# Mutations in a minibinder against very short patch repair endonuclease

The target is the very short patch repair endonuclease from Salinibacter.

Target sequence: MSKETESQDHLSPEERSELMSRINSTETEPEQLTRSLLHREGYRFRKNVSDLPGTPDVVLPKYDTVIFVHGCYWHRHDCRKGQSVPTKNREFWLEKFERNVERDNENEKALRELGWQVLTVWECELNDDPVKALDRVMKKLDVQVNDT

Starting binder: SRKEEEERRQKRLLRILLFVLAYRFRKNNPGDEEAIREVDEFIFELMDAIDNSKDWKEAVGKIAAEGASVDYENERARRMIRYIARRVERFLAQ

Here is the predicted structure of the unmutated complex.
Amino acid sequence: MSKETESQDHLSPEERSELMSRINSTETEPEQLTRSLLHREGYRFRKNVSDLPGTPDVVLPKYDTVIFVHGCYWHRHDCRKGQSVPTKNREFWLEKFERNVERDNENEKALRELGWQVLTVWECELNDDPVKALDRVMKKLDVQVNDT
Amino acid sequence: SRKEEEERRQKRLLRILLFVLAYRFRKNNPGDEEAIREVDEFIFELMDAIDNSKDWKEAVGKIAAEGASVDYENERARRMIRYIARRVERFLAQ
Repeated sequence: MSKETESQDHLSPEERSELMSRINSTETEPEQLTRSLLHREGYRFRKNVSDLPGTPDVVLPKYDTVIFVHGCYWHRHDCRKGQSVPTKNREFWLEKFERNVERDNENEKALRELGWQVLTVWECELNDDPVKALDRVMKKLDVQVNDT
Repeated sequence: SRKEEEERRQKRLLRILLFVLAYRFRKNNPGDEEAIREVDEFIFELMDAIDNSKDWKEAVGKIAAEGASVDYENERARRMIRYIARRVERFLAQ
């Protein structure tokens, strides 16, 4: 059974093709939802720009903003899933998680030093209350508008 | 003004809600093209009312009530449209 992700169901074939060319087809469901809403609402962005620290999931140059859409388990969000620990090889995984958090912090700092606003959207936020989470993102983008 | 800013916020929140409901319905019901079309058309009518009606709350409310009264042949579409209508009614009552 294929798990297909569609960005916009009212798009013309040409519009859908262009949207898909800008969105990586291997992206997670939270990433797809976030990008699809931003596209529907008229925000211009690029995805997965590898020359930026941490390869942010969404890069919006017009808004001087990057967005990370983080899985809670891997990135250690302060929620139930993000604080769970494997029962097997616990010390190995705790060390790996600690390095992930350190890397996330280093990437965020580097991005801010480069002049970017850094936003994080957590998996659980999109699962529990996607309207609140996405509204917060859009409000922060609207404050950062520039003319470049 | 403060009232205009609040109205803009309400429209934004309702648009996000409708988008998420449509998106997840499609994801959860792959292959039921009839149900997806019926739900998407209903969502589109609500979105159009938000964007283009002078009294958008009244227009959205009428569309929601009409959708809830229609006996759609596809059961998934009927259930979802009634659910969306209830969510819209609760949103407008705030």

Nothing here is measured in a lab: every structure and outcome is a computational prediction.

Trial 1. In our computational screen, M47Y is predicted to leave binding about unchanged, so the starting design remains the running best. On binder helix 2, M47 only grazes target R40, whereas tyrosine rests against it. Aromatic rings often pair well with arginine, but this closer contact brings no evident gain.

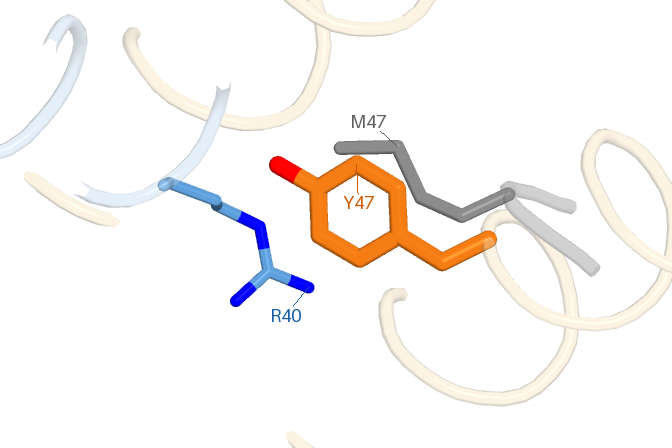
M47Y beside target R40, with the old side chain in gray, the new in orange and the target in blue. In every panel, a dashed line is a polar contact in that particular model; the text follows the consensus of the predictions, so the two can differ.

Trial 2. Of the running best and the F19W, R24S variant, the better predicted binder is the running best, by far. On binder helix 1, F19 lies against target L33, S36, L37 and R40, and R24 hydrogen bonds to the target's L126 backbone. The variant cannot be placed reliably, so crowding by tryptophan and loss of that bond are only possible causes.

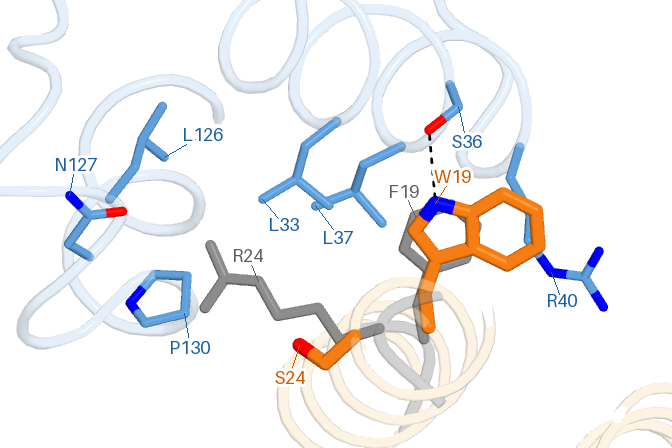
F19W and R24S, with target L33, S36, L37, R40 and L126.

Trial 3. Per the model, binding after F19H and Y23F moves sharply upward, and the variant becomes the running best. H19 keeps a ring against target S36, L37 and R40 while adding hydrogen bonds to S36 and the L37 backbone. One turn along, F23 retains target Q32 and L33 and adds E29. Binder M47 also settles against target R40. Histidine plausibly suits this partly polar patch, though either mutation could carry the gain.

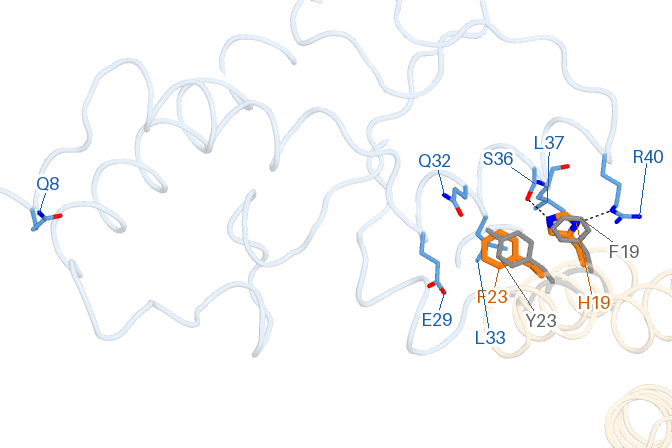
F19H and Y23F, with target E29, Q32, L33, S36, L37 and R40.

Trial 4. Binding is evaluated for R15M with M47Q, which are predicted to hurt it. Methionine gives up the salt bridge from helix 1 to target E41. Binder Q47 gains a hydrogen bond to target R40, and binder D51 a salt bridge to it, but these apparently fail to compensate.

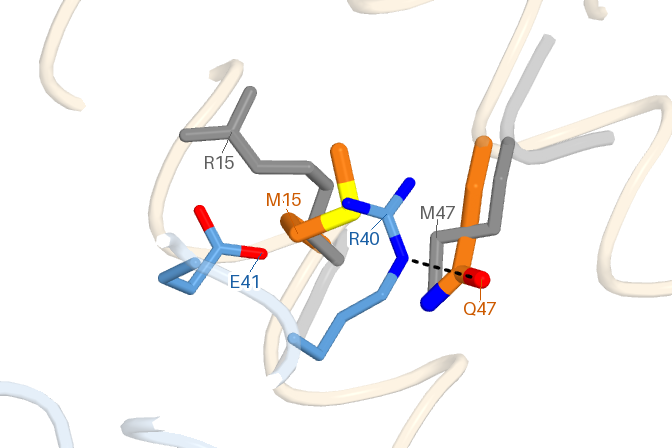
R15M and M47Q, with target R40 and E41.

Trial 5. In our screen, I16V with V20Y is predicted to weaken binding greatly. On helix 1, I16 nestles among target L37, V131, L134, D135 and M138, while V20 meets target P130. Valine may underfill the first site or tyrosine overfill the second, but the variant has no dependable pose to judge from.

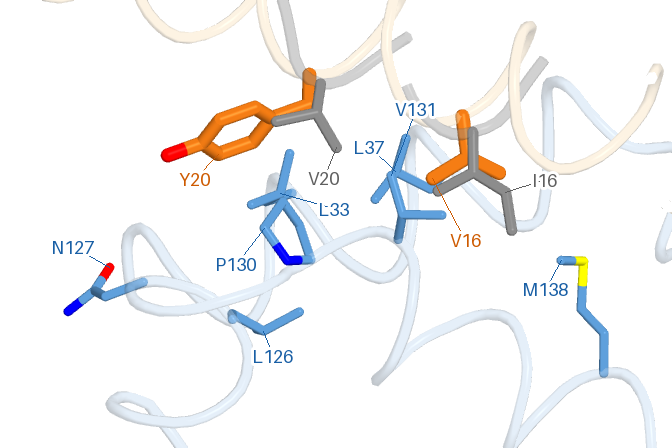
I16V and V20Y, with target L37, P130, V131 and M138.

Trial 6. Between the running best and the L13I, F23L variant, the prediction strongly favors the running best. On helix 1, I13 keeps leucine's contacts with target V131 and D135, while L23 holds target Q32 and L33 but loses E29. Binder R24 forms a salt bridge with that glutamate instead. Losing the broad ring is a plausible cause, although L13I may contribute.

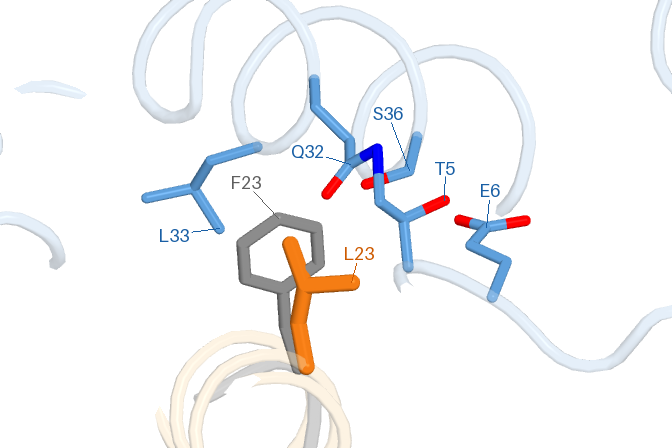
F23L near target Q32, L33 and S36, with the old binder laid onto the new pose.

Trial 7. Modelled binding after F23I and K27F moves downward from the running best. I23 also loses target E29. Further along helix 1, F27 trades lysine's hydrogen bond to target Q32 for packing against T28, E29 and Q32. A ring at binder position 27 seems not to replace what the pair removes.

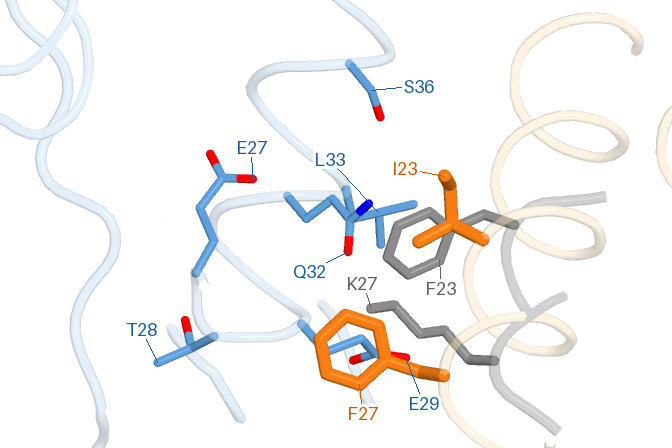
F23I and K27F, with target T28, E29, Q32 and L33.

Trial 8. R26M is evaluated and predicted to help binding, so it joins the running best. R26, on helix 1, has no lasting target contact, whereas methionine reaches the target's M20. The gain probably comes from pairing two flexible, nonpolar side chains at the edge of the interface.

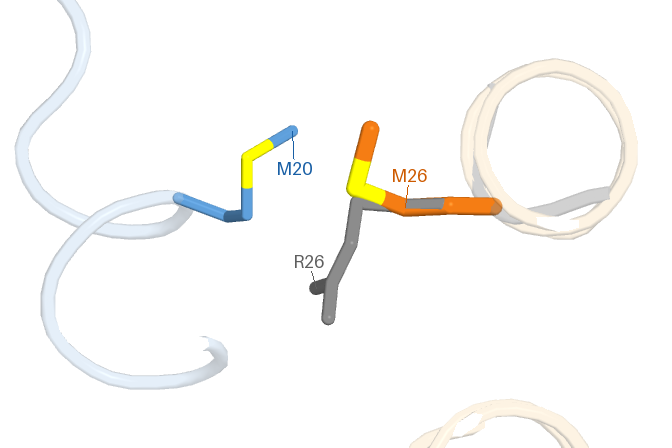
R26M near target M20, with the old binder laid onto the new pose.

Trial 9. Our screen predicts that M47Y with D51N strengthens binding, and both helix 2 mutations are kept. Y47 stays against target R40 and adds a hydrogen bond to target E41, against which binder R15 now also packs. D51 only brushes target H10, and N51 has no stable partner. The new bond is an appealing explanation, but M47Y is neutral in trial 1, so D51N or the intervening mutations may matter.

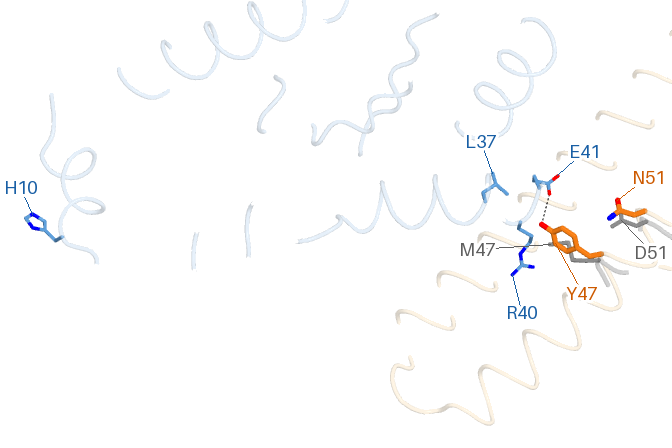
M47Y and D51N, with target H10, L37, R40 and E41.

Trial 10. Of the running best and the R76L variant, the running best is predicted to bind far better. Neither side chain at this helix 4 position makes sustained contact with the target, yet the binder shifts its pose. The contacts do not explain the loss.

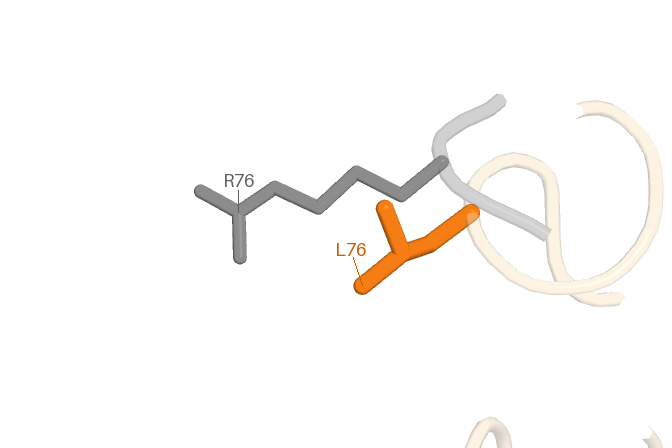
R76L, with no target residue close enough to draw.

Trial 11. Per the model, binding after F23E and R24S falls steeply. E23 keeps target L33 and hydrogen bonds to S36, but loses E29 and Q32. S24 drops arginine's faint contacts around target L126. The hydrogen bonds from binder K27 to target Q32 and binder Y47 to target E41 also disappear. An acid near target E29 may be a poor substitute for a ring, though its effect is not isolated.

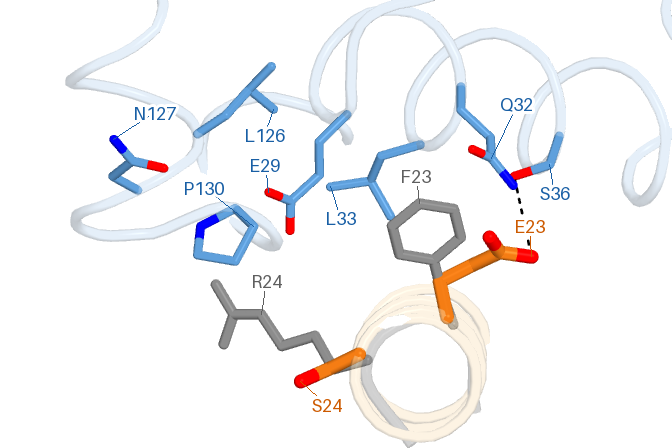
F23E and R24S, with target E29, Q32, L33, S36 and L126.

Trial 12. Binding is evaluated for I16F with A22E, which are predicted to hurt it badly. F16 keeps isoleucine's partners and adds target E41, while E22, also on helix 1, forms a salt bridge with target R40. However, the pose moves: despite further new salt bridges, binder R12 loses its packing against target M138 and K139. The larger ring may be displacing the helix.

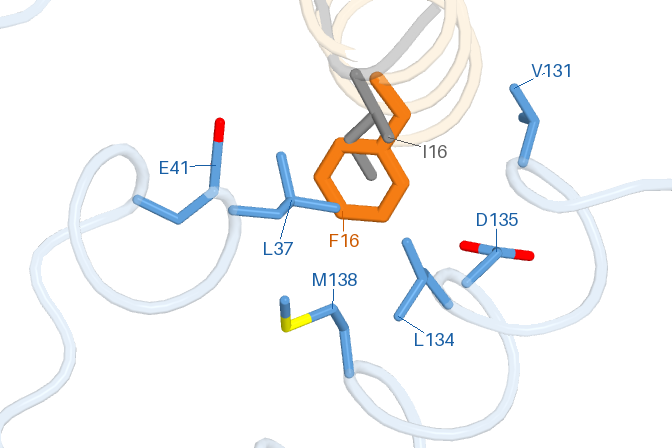
I16F among target L37, E41, V131, L134 and M138, with the old binder laid onto the new pose.

Trial 13. In our screen, R15Y with I16R is predicted to weaken binding severely. Tyrosine cannot reproduce the salt bridge from binder R15 to target E41, and arginine brings a charge to the largely hydrophobic site that I16 fills. Either could be costly, but the variant's placement is too uncertain to show new contacts.

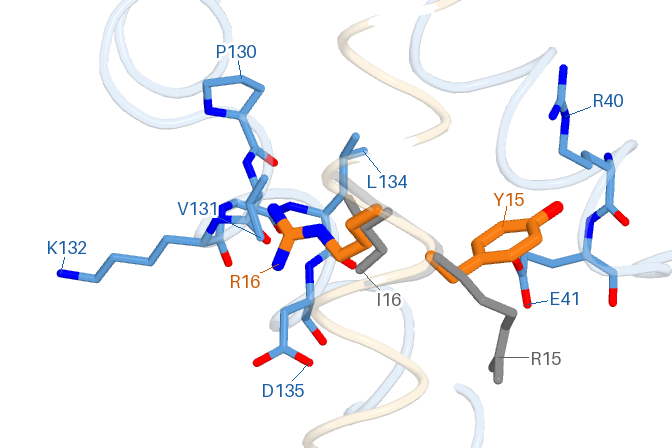
R15Y and I16R near target E41, V131, L134 and D135, with the variant laid onto the earlier design's pose.

Trial 14. Between the running best and the L13F, A22S variant, the better predicted binder is the running best. Binder position 13 exchanges contact with target D135 for V131, while S22, like alanine, only skims target R40. Serine's weaker preference for helices might contribute, but these small contact changes give no clear cause.

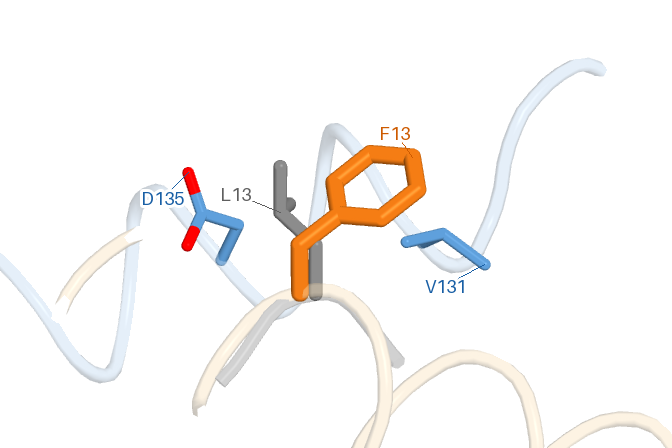
L13F, with target V131 and D135.

Trial 15. Computed binding after R15L and V20I moves far downward. I20 extends from target P130 to V131 and L134, but L15 loses the salt bridge and scarcely reaches target E41. As in trial 4, this suggests that the charge pair matters, although extra bulk at binder position 20 may also hurt.

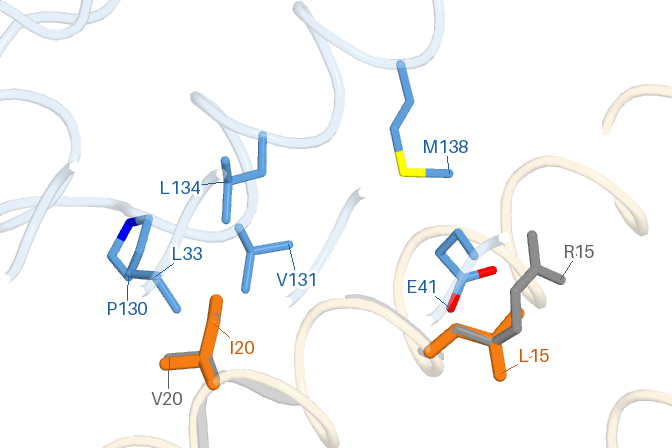
R15L and V20I, with target E41, P130, V131 and L134.

Trial 16. V20I with F23L is evaluated and predicted to hurt binding greatly. In an altered pose, binder I20 touches target P130 and V131, while binder L23 keeps target L33 but leaves E29 and Q32 for the target's I23. Both mutations appear in other losing pairs, so neither can be singled out.

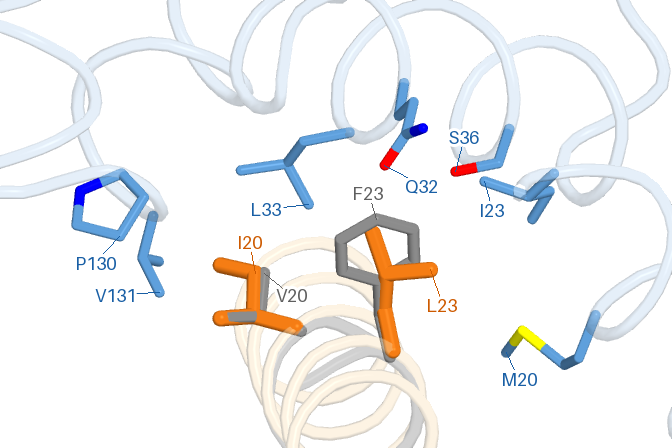
V20I and F23L near target I23, L33, P130 and V131, with the old binder laid onto the new pose.

The overall best is the trial 9 design, which carries F19H, Y23F, R26M, M47Y and D51N. Its interface is confidently modelled, and it is predicted to bind far better than the start.

Final binder: SRKEEEERRQKRLLRILLHVLAFRFMKNNPGDEEAIREVDEFIFELYDAINNSKDWKEAVGKIAAEGASVDYENERARRMIRYIARRVERFLAQ

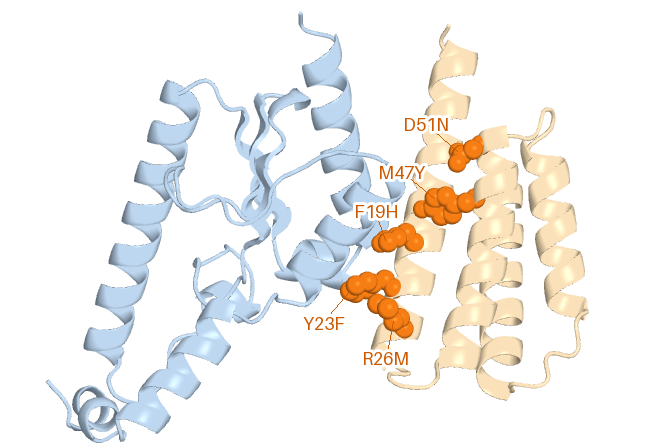
The final complex, with the target in pale blue, the binder in pale orange and the mutated side chains as orange spheres.

The predictions favor an interface carried by binder helix 1. Its nonpolar center has I16 in the groove between target L37, V131, L134 and M138, with L13 and L17 alongside and a compact V20 against target P130. Binder R12 and R15 supply positive charges for target D135 and E41. Further along, the favored design has a hydrogen-bonding ring, H19, at target S36 and R40, a phenyl ring, F23, across target E29, Q32 and L33, and a hydrogen bond donor, K27, at target Q32. Methionine at binder position 26 is the only gain traced to a single mutation. On helix 2, Y47 reaches target R40 and E41 and is favored together with N51.

The predictions disfavor variants that remove the binder's R15 charge or F23 ring, replace I16, enlarge V20 or carry R24S, although all of this evidence comes from paired mutations. They also favor keeping binder R76, despite its lack of target contact. Added contacts alone are a poor guide, since several variants gain them while losing established interactions and are predicted to bind worse.